Student: The target is PulF, a type II secretory pathway component from Alphaproteobacteria, or possibly one domain of it. The binder is a nanobody.

Target sequence: MAQSVYTLLVEVGRKSGDGLPKDATGAALMCYASGVDEAEAVRETVAVLKQADLNPLEVSGYGTLEERLAEGHDIENDERALMDRARDENSVIIAQMTPFYD

Starting nanobody: QVQLVESGGGLVQAGGSLRLSCAASGSIYRIVVMGWYRQAPGKQRELVAAIRRSGYAKYADSVKGRFTISRGNAKNTVYLQMNSLSVEDTAVYYCAAMDLSDAANENAESSYDYWGQGTQVTVSS

Structure prediction before any mutation:
């Protein structure tokens, strides 16, 4: 089956050595991940985040580029470029990381 | 763009219970926190409860032990279960949602990008 690019919203908690700001209680990440299906894209994303010493708690899948376009999502040029890179490199791209604070 | 629609408000006697629902639609893939605010007449709008996608929840001190926030299975719906209601809980309750780009301070009202129209909760004695 052909590879697709999946949009994944990930929440991470705190973990020793995770590189998040000292006062943060966690972070939200937008990831684009190549995969033959969502399950593979999720597994690869979790693996990449763990290798980066992050603590993934929750992954929510929001479909492929094609599915998002069909749903009328407005995909900006910068976002599209990252999605294309994930597909072309058969990889996981962490597009945005935003810390949570209490 | 994200739309939030509240439901479940109404009139309830003191000591009673009520469950509010909020359904999110649109570009929900960037919504990282959903929550409930309330505003009583003549008062400032205040946080009631907020919940992350992971289930991590926060509550105002005034509602702890009585109110429970939860997410639905589809993760685009949140609920507020309100038990042991009193007249001081009378307010318009607003659903609010925080976009990923503004998730810096989930207790700060200004960090919530999307707001529902509000649903009235009236507690009679």
């Amino acid at each position: 089956m052909a590879q697709s690019v999946y949009t994944l919203l990930v929440e991470v908690g705190r973990k020793s050595g995770d590189g998040l700001p000292k006062d943060a209680t966690g972070a939200a990440l937008m990831c684009y991940a190549s995969g033959v299906d969502e399950a593979e894209a999720v597994r690869e994303t979790v693996a990449v985040l763990k290798q980066a010493d992050l603590n993934p708690l929750e992954v929510s899948g929001y479909g492929t580029l094609e599915e998002r376009l069909a749903e009328g999502h407005d995909i900006e040029n910068d976002e599209r470029a990252l999605m294309d890179r994930a597909r072309d490199e058969n990889s996981v791209i962490i597009a945005q990381m935003t810390p949570f604070y209490d | 763009q994200v739309q939030l629609v509240e439901s479940g408000g109404g009139l309830v006697q003191a000591g009673g219970s009520l469950r509010l629902s909020c359904a999110a639609s649109g570009s929900i893939y960037r919504i990282v926190v959903m929550g409930w605010y309330r505003q009583a007449p003549g008062k400032q709008r205040e946080l009631v409860a907020a919940i992350r996608r992971s289930g991590y929840a926060k509550y105002a001190d005034s509602v702890k032990g009585r109110f429970t926030i939860s997410r639905g299975n589809a993760k685009n719906t949140v609920y507020l279960q309100m038990n042991s209601l009193s007249v001081e809980d009378t307010a318009v309750y607003y659903c609010a949602a925080m976009d990923l780009s503004d998730a810096a301070n989930e207790n700060a009202e200004s960090s919530y990008d999307y707001w529902g129209q509000g649903t009235q909760v009236t507690v009679s004695s």

Where do they meet?

Tutor: Mainly on the target's strands, around Leu9, Glu11, Ala28, Met30 and Gln96 to Phe100, and along its tail, Tyr101 and Asp102. Numbering is sequential along each chain and follows no antibody scheme. All structures and effects on binding here are computed by a model, not measured in a laboratory.

Student: The starting nanobody is our first parent sequence. What happens with Arg53Trp, Ser54His and Glu106Tyr?

Tutor: The variant comes out behind in the prediction. In the parent's CDR2, Arg53 rests on target Leu9 and hydrogen-bonds to target Tyr62, while Ser54 hydrogen-bonds to target Glu11. Replacing Glu106 in CDR3 removes a negative charge near target Asp102, but the model cannot place the variant reliably, and no single substitution can be blamed.

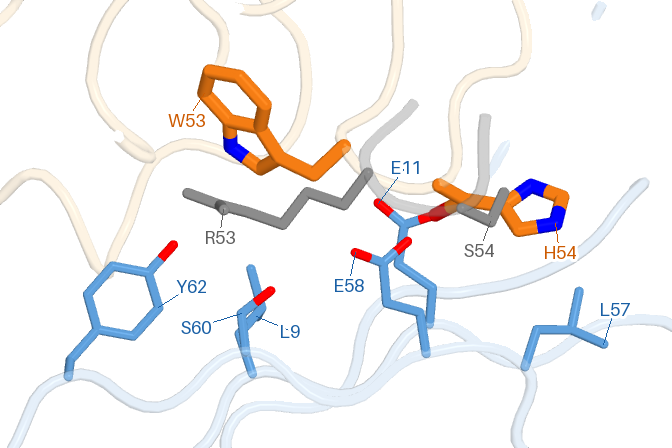
Arg53Trp and Ser54His near target Leu9, Glu11 and Tyr62, with old side chains gray, new ones orange and target residues blue. The close-ups each come from a single predicted structure, whose polar contacts are dashed; only those that persist from model to model count as bonds in the text.

Student: What about Ser54Asn alone?

Tutor: It is far less likely to bind, by the model, which finds no dependable arrangement for the pair. Ser54 bonds to target Glu11 through both backbone and side chain, and lies against target Leu57. Asparagine can also form hydrogen bonds, so its extra size or different geometry may be the trouble.

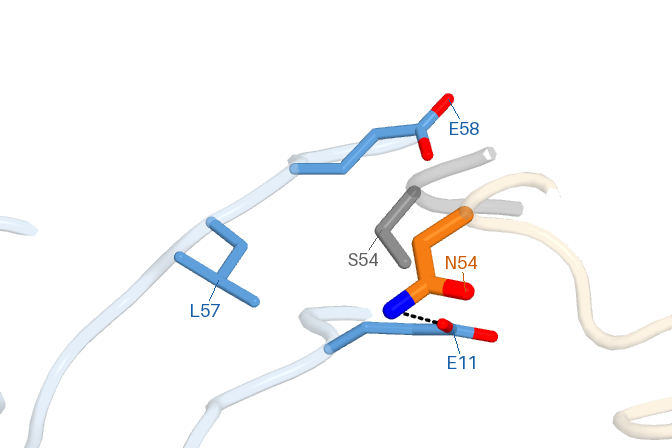
Ser54Asn beside target Glu11, Leu57 and Glu58.

Student: And Ile28Thr, Tyr56Arg and Ala103Ser together?

Tutor: They come out ahead in the prediction and enter the parent sequence. Tyr56 in CDR2 only grazes target Asp102, whereas the positive arginine forms a salt bridge with it. Ser103 in CDR3 settles against target Tyr101, and position 28 in CDR1 stays marginal. Nearby contacts shift, with binder Lys58 losing its own bridge to target Asp102. The new charge pair is a plausible cause, though it is not isolated.

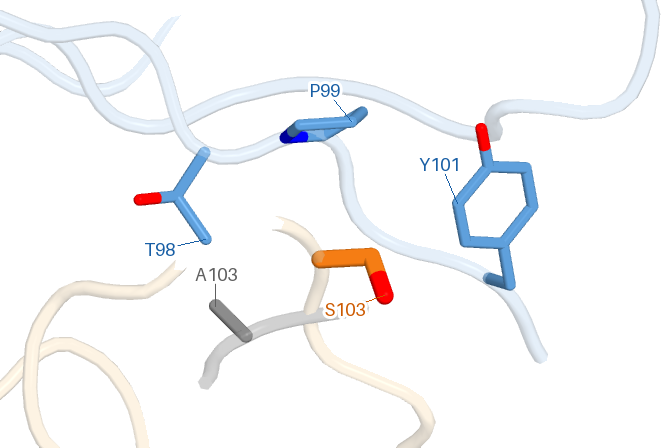
Ala103Ser near target Thr98, Pro99 and Tyr101, with the old binder laid onto the new pose.

Student: How do Tyr29Leu, Leu100His and Asp102Ala fare on that parent?

Tutor: They fall far behind in the prediction, leaving no trustworthy complex. Tyr29 in CDR1 lies against target Met30, Tyr62 and His73 and hydrogen-bonds to target Arg68. Leu100 in CDR3 covers target Leu9, Met30 and Gln96, while the binder's Asp102 hardly participates. Losing the tyrosine could hurt, as could putting polar histidine on a largely hydrophobic patch.

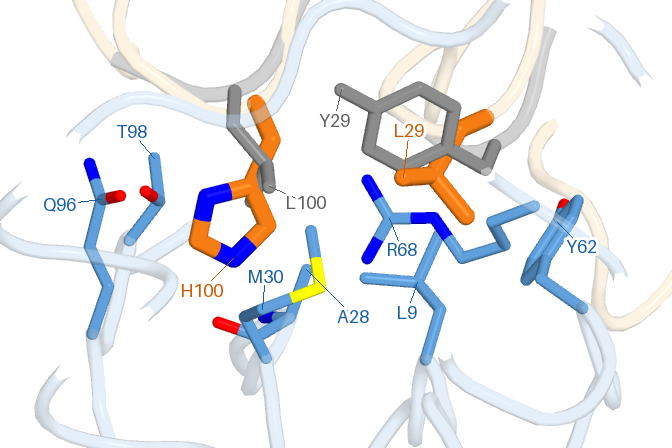
Leu100His and Tyr29Leu among target Leu9, Met30, Tyr62, Arg68 and Gln96.

Student: What does Arg52Tyr do?

Tutor: By the model, it makes the nanobody less likely to bind. Arg52 in CDR2 touches target Glu11 and Phe100, hydrogen-bonds to target Thr25 and forms a salt bridge with target Asp102. Tyrosine keeps only the Glu11 contact and a hydrogen bond to that aspartate, and CDR3 loses contacts with target Tyr101. This acidic corner seems to suit a long, positive side chain.

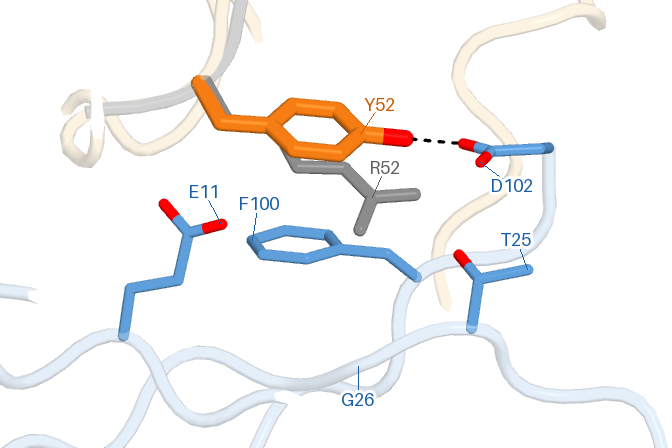
Arg52Tyr beside target Glu11, Thr25, Phe100 and Asp102.

Student: Suppose the round combines Arg52Leu, Ser103Ile and Asn105Asp.

Tutor: That design comes out far behind, with no reliable predicted placement. Leucine cannot supply Arg52's polar bonds, isoleucine adds bulk against target Tyr101, and aspartate brings negative charge near target Asp102. Any of these might contribute.

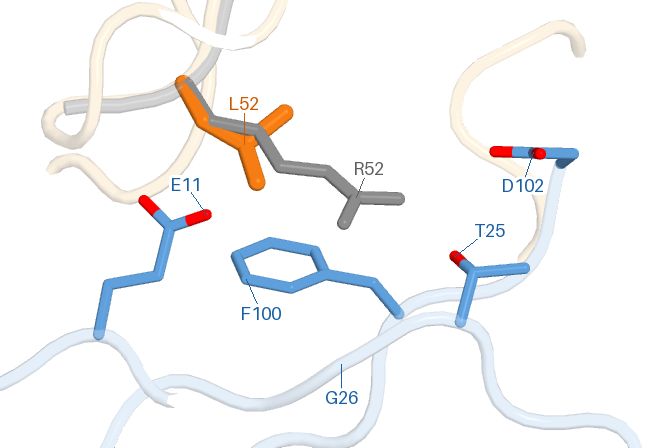
Arg52Leu near target Glu11, Thr25 and Asp102, with the variant laid onto the earlier design's pose.

Student: What if Ser103Ala restores the original residue?

Tutor: The prediction is about level, and the parent sequence keeps serine. Alanine rests on target Tyr101 too, so the hydroxyl appears dispensable. That suggests the earlier gain owes more to Tyr56Arg or Ile28Thr.

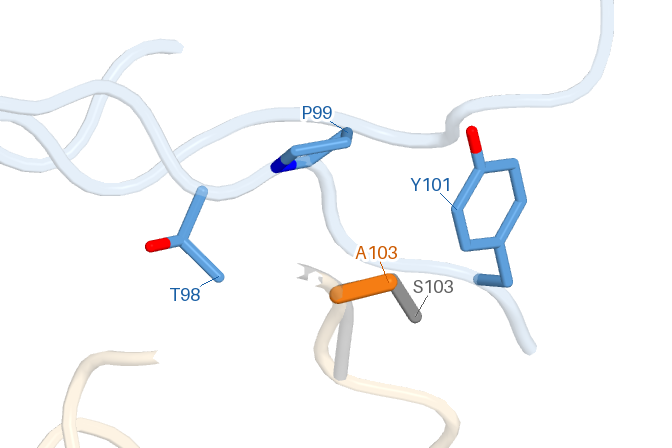
Ser103Ala beside target Thr98, Pro99 and Tyr101.

Student: And Ser103Phe at the same position?

Tutor: Binding becomes far less likely, by the model, and no convincing complex emerges. Since serine and alanine both fit against target Tyr101, the likeliest reading is that a large ring lacks room.

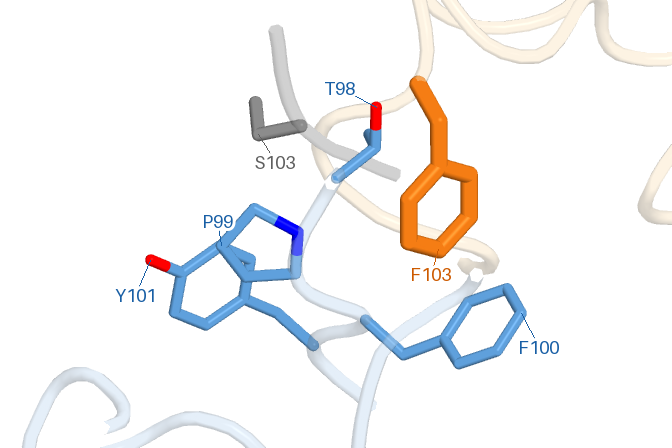
Ser103Phe beside target Thr98, Pro99, Phe100 and Tyr101.

Student: How does Ser54Tyr do?

Tutor: It lands far behind in the prediction, without a settled position on the target. Tyrosine retains a hydroxyl but holds it much farther from the backbone. Together with the asparagine result, this suggests that the space by target Glu11 and Leu57 needs a small residue.

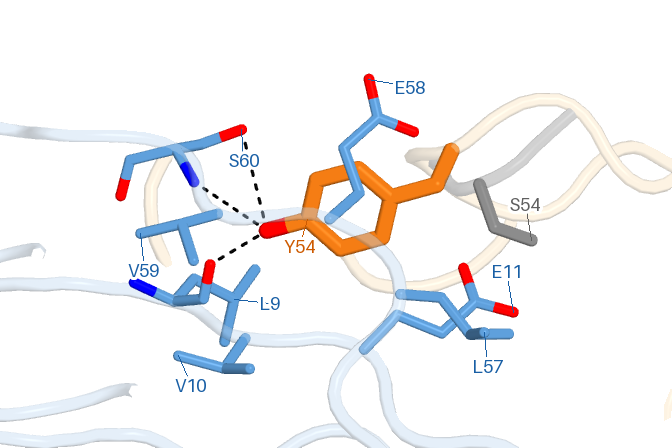
Ser54Tyr among target Leu9, Glu11, Leu57 and Glu58.

Student: What about its neighbour, with Arg53Ile?

Tutor: This one is more likely to bind, by the model, and joins the parent sequence. Arginine's hydrogen bonds to target Ser60 and Tyr62 go, but isoleucine nestles against target Leu9, Glu11 and Glu58 and keeps the backbone bond to Glu11. Binder Arg52 and Lys58 regain salt bridges to target Glu11 and Asp102, respectively. Compact hydrophobic packing appears to outweigh the lost bonds.

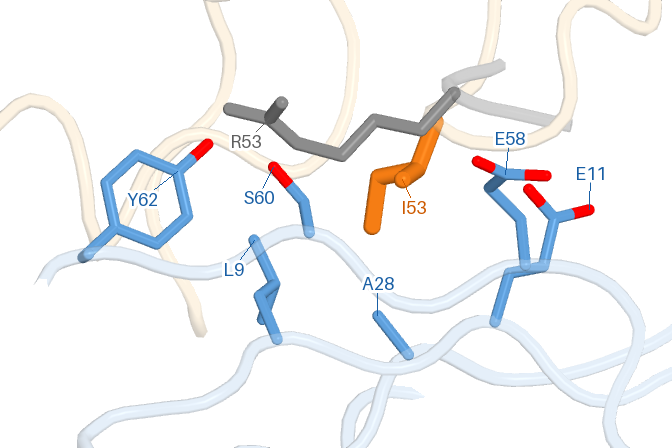
Arg53Ile among target Leu9, Glu11, Glu58, Ser60 and Tyr62.

Student: What comes of Leu100Phe in CDR3?

Tutor: It comes out ahead in the prediction and is carried forward. In this parent, leucine reaches only target Met30 and Gln96. Phenylalanine also covers target Leu9, Ala28, Leu29 and Met97, and binder Arg30 gains a hydrogen bond to target Gln96. The broader side chain probably fills this hydrophobic patch better.

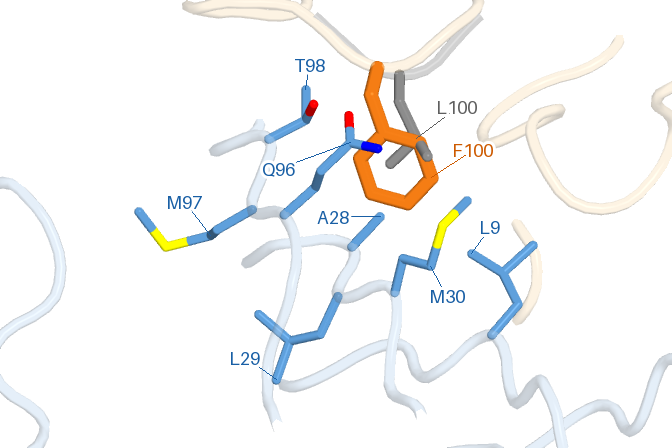
Leu100Phe against target Leu9, Ala28, Leu29, Met30, Gln96 and Met97.

Student: And Arg52Phe, Ser101His and Ser103Met?

Tutor: The model rates that variant far less likely to bind and cannot position it with confidence. Phenylalanine cannot replace Arg52's salt bridges, and methionine may crowd target Tyr101. Ser101 makes a backbone hydrogen bond with target Thr98, which histidine might disturb. Their effects cannot be separated.

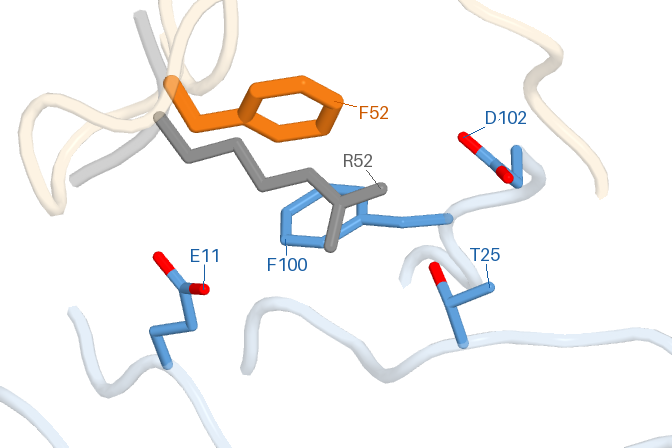
Arg52Phe beside target Glu11, Thr25, Phe100 and Asp102.

Student: How about Phe100Leu, Ser103Ala and Asp113Lys?

Tutor: They come out behind in the prediction. Leucine retreats to target Met30 and Gln96, and binder Arg30 and Lys58 lose their bonds to the target. Alanine still meets target Tyr101, and position 113 makes no lasting contact either way. The earlier single substitutions point to the lost phenylalanine as the probable cause.

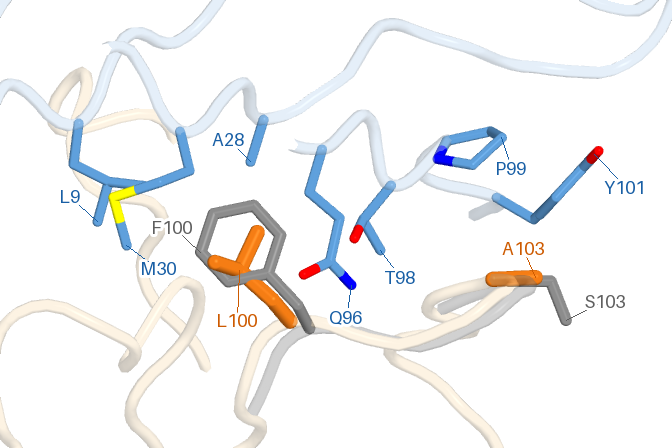
Phe100Leu and Ser103Ala near target Leu9, Met30, Gln96 and Tyr101.

Student: What does Val32Ile do in CDR1?

Tutor: It moves ahead in the prediction and becomes part of the parent sequence. Valine sits against target Ala28 and Phe100. Isoleucine keeps both and also reaches target Thr98, so its extra carbon seems to fill a small gap.

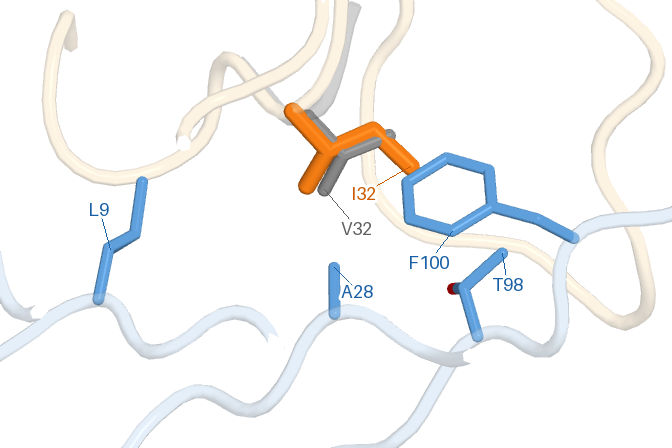
Val32Ile among target Leu9, Ala28, Thr98 and Phe100.

Student: What about Tyr29Asp, Lys58Asn and Phe100Met?

Tutor: The variant is about as likely to bind, by the model, so the parent stays. Asp29 gives up target Met30 but forms a salt bridge with target Arg68, while Asn58 loses the bridge to target Asp102. Methionine covers the same patch as phenylalanine, plus target Met97. Each substitution may be tolerated, or gains and losses may cancel.

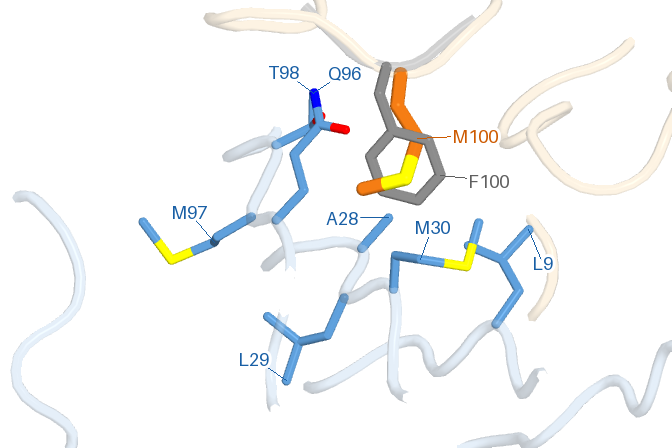
Phe100Met against target Leu9, Ala28, Met30, Gln96 and Met97.

Student: And Asn105Ser in CDR3?

Tutor: The prediction hardly moves, and the substitution is not kept. Asparagine only brushes the target's tail. Serine hydrogen-bonds to the backbone of target Tyr101, but binder Arg52 loses its bridge to target Asp102, perhaps an even trade.

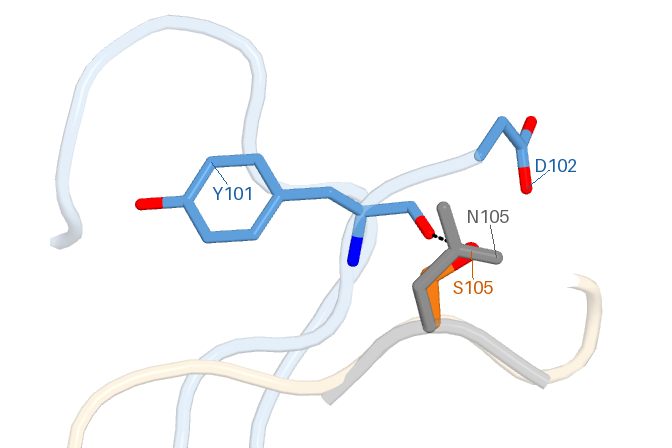
Asn105Ser beside target Tyr101 and Asp102.

Student: How does Val33Leu fare in CDR1?

Tutor: It comes out roughly even in the prediction, so valine stays. Both side chains lean on target Phe100. Binder Glu106 gains a backbone hydrogen bond with target Tyr101, without evident benefit.

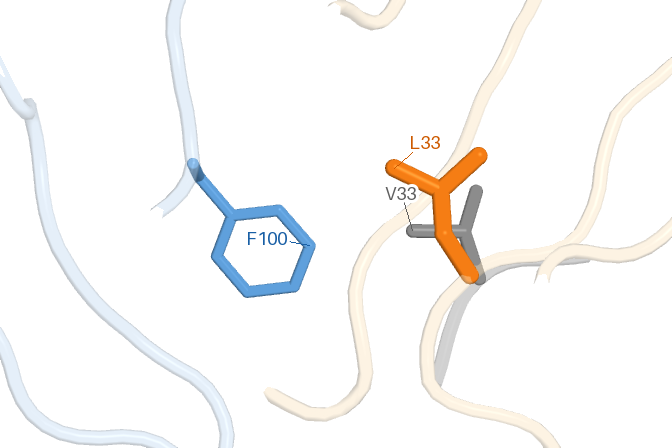
Val33Leu against target Phe100.

Student: Which design is best overall?

Tutor: The one carrying Ile28Thr, Val32Ile, Arg53Ile, Tyr56Arg, Leu100Phe and Ala103Ser. By the model, it is far more likely to bind than the starting nanobody, and its interface is predicted with confidence.

Final sequence: QVQLVESGGGLVQAGGSLRLSCAASGSTYRIIVMGWYRQAPGKQRELVAAIRISGRAKYADSVKGRFTISRGNAKNTVYLQMNSLSVEDTAVYYCAAMDFSDSANENAESSYDYWGQGTQVTVSS

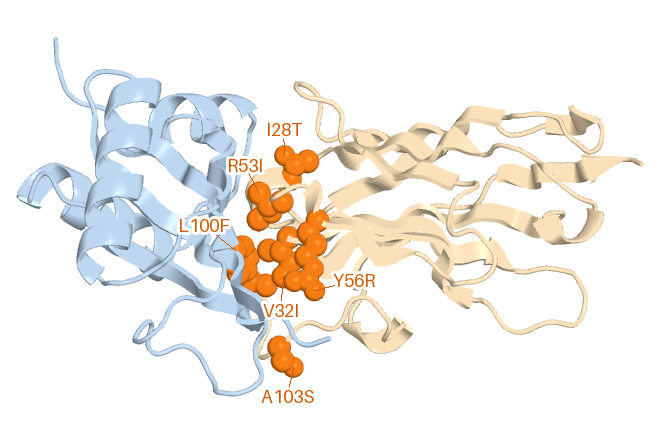
The whole final complex, with the target pale blue, the binder pale orange and side chains that differ from the start as orange spheres.

Student: So what does this target want from a binder?

Tutor: The predictions favor hydrophobic coverage of its strands. That means a large nonpolar residue at binder position 100, phenylalanine or possibly methionine, over target Leu9, Ala28 and Met30, supported by isoleucines at binder positions 32 and 53. Binder Tyr29 extends the interface to target Arg68, where aspartate may also serve.

They also favor positive charge facing target Glu11 and Asp102. The evidence is clearest for binder Arg52, with Arg56 and Lys58 adding salt bridges whose separate value is untested.

Where the chains seem to fit closely, small residues are preferred: serine at binder position 54, and serine or alanine at 103. The changes to avoid, by the model, are enlarging either of those, replacing Arg52 with an uncharged residue, and shrinking binder position 100 back to leucine.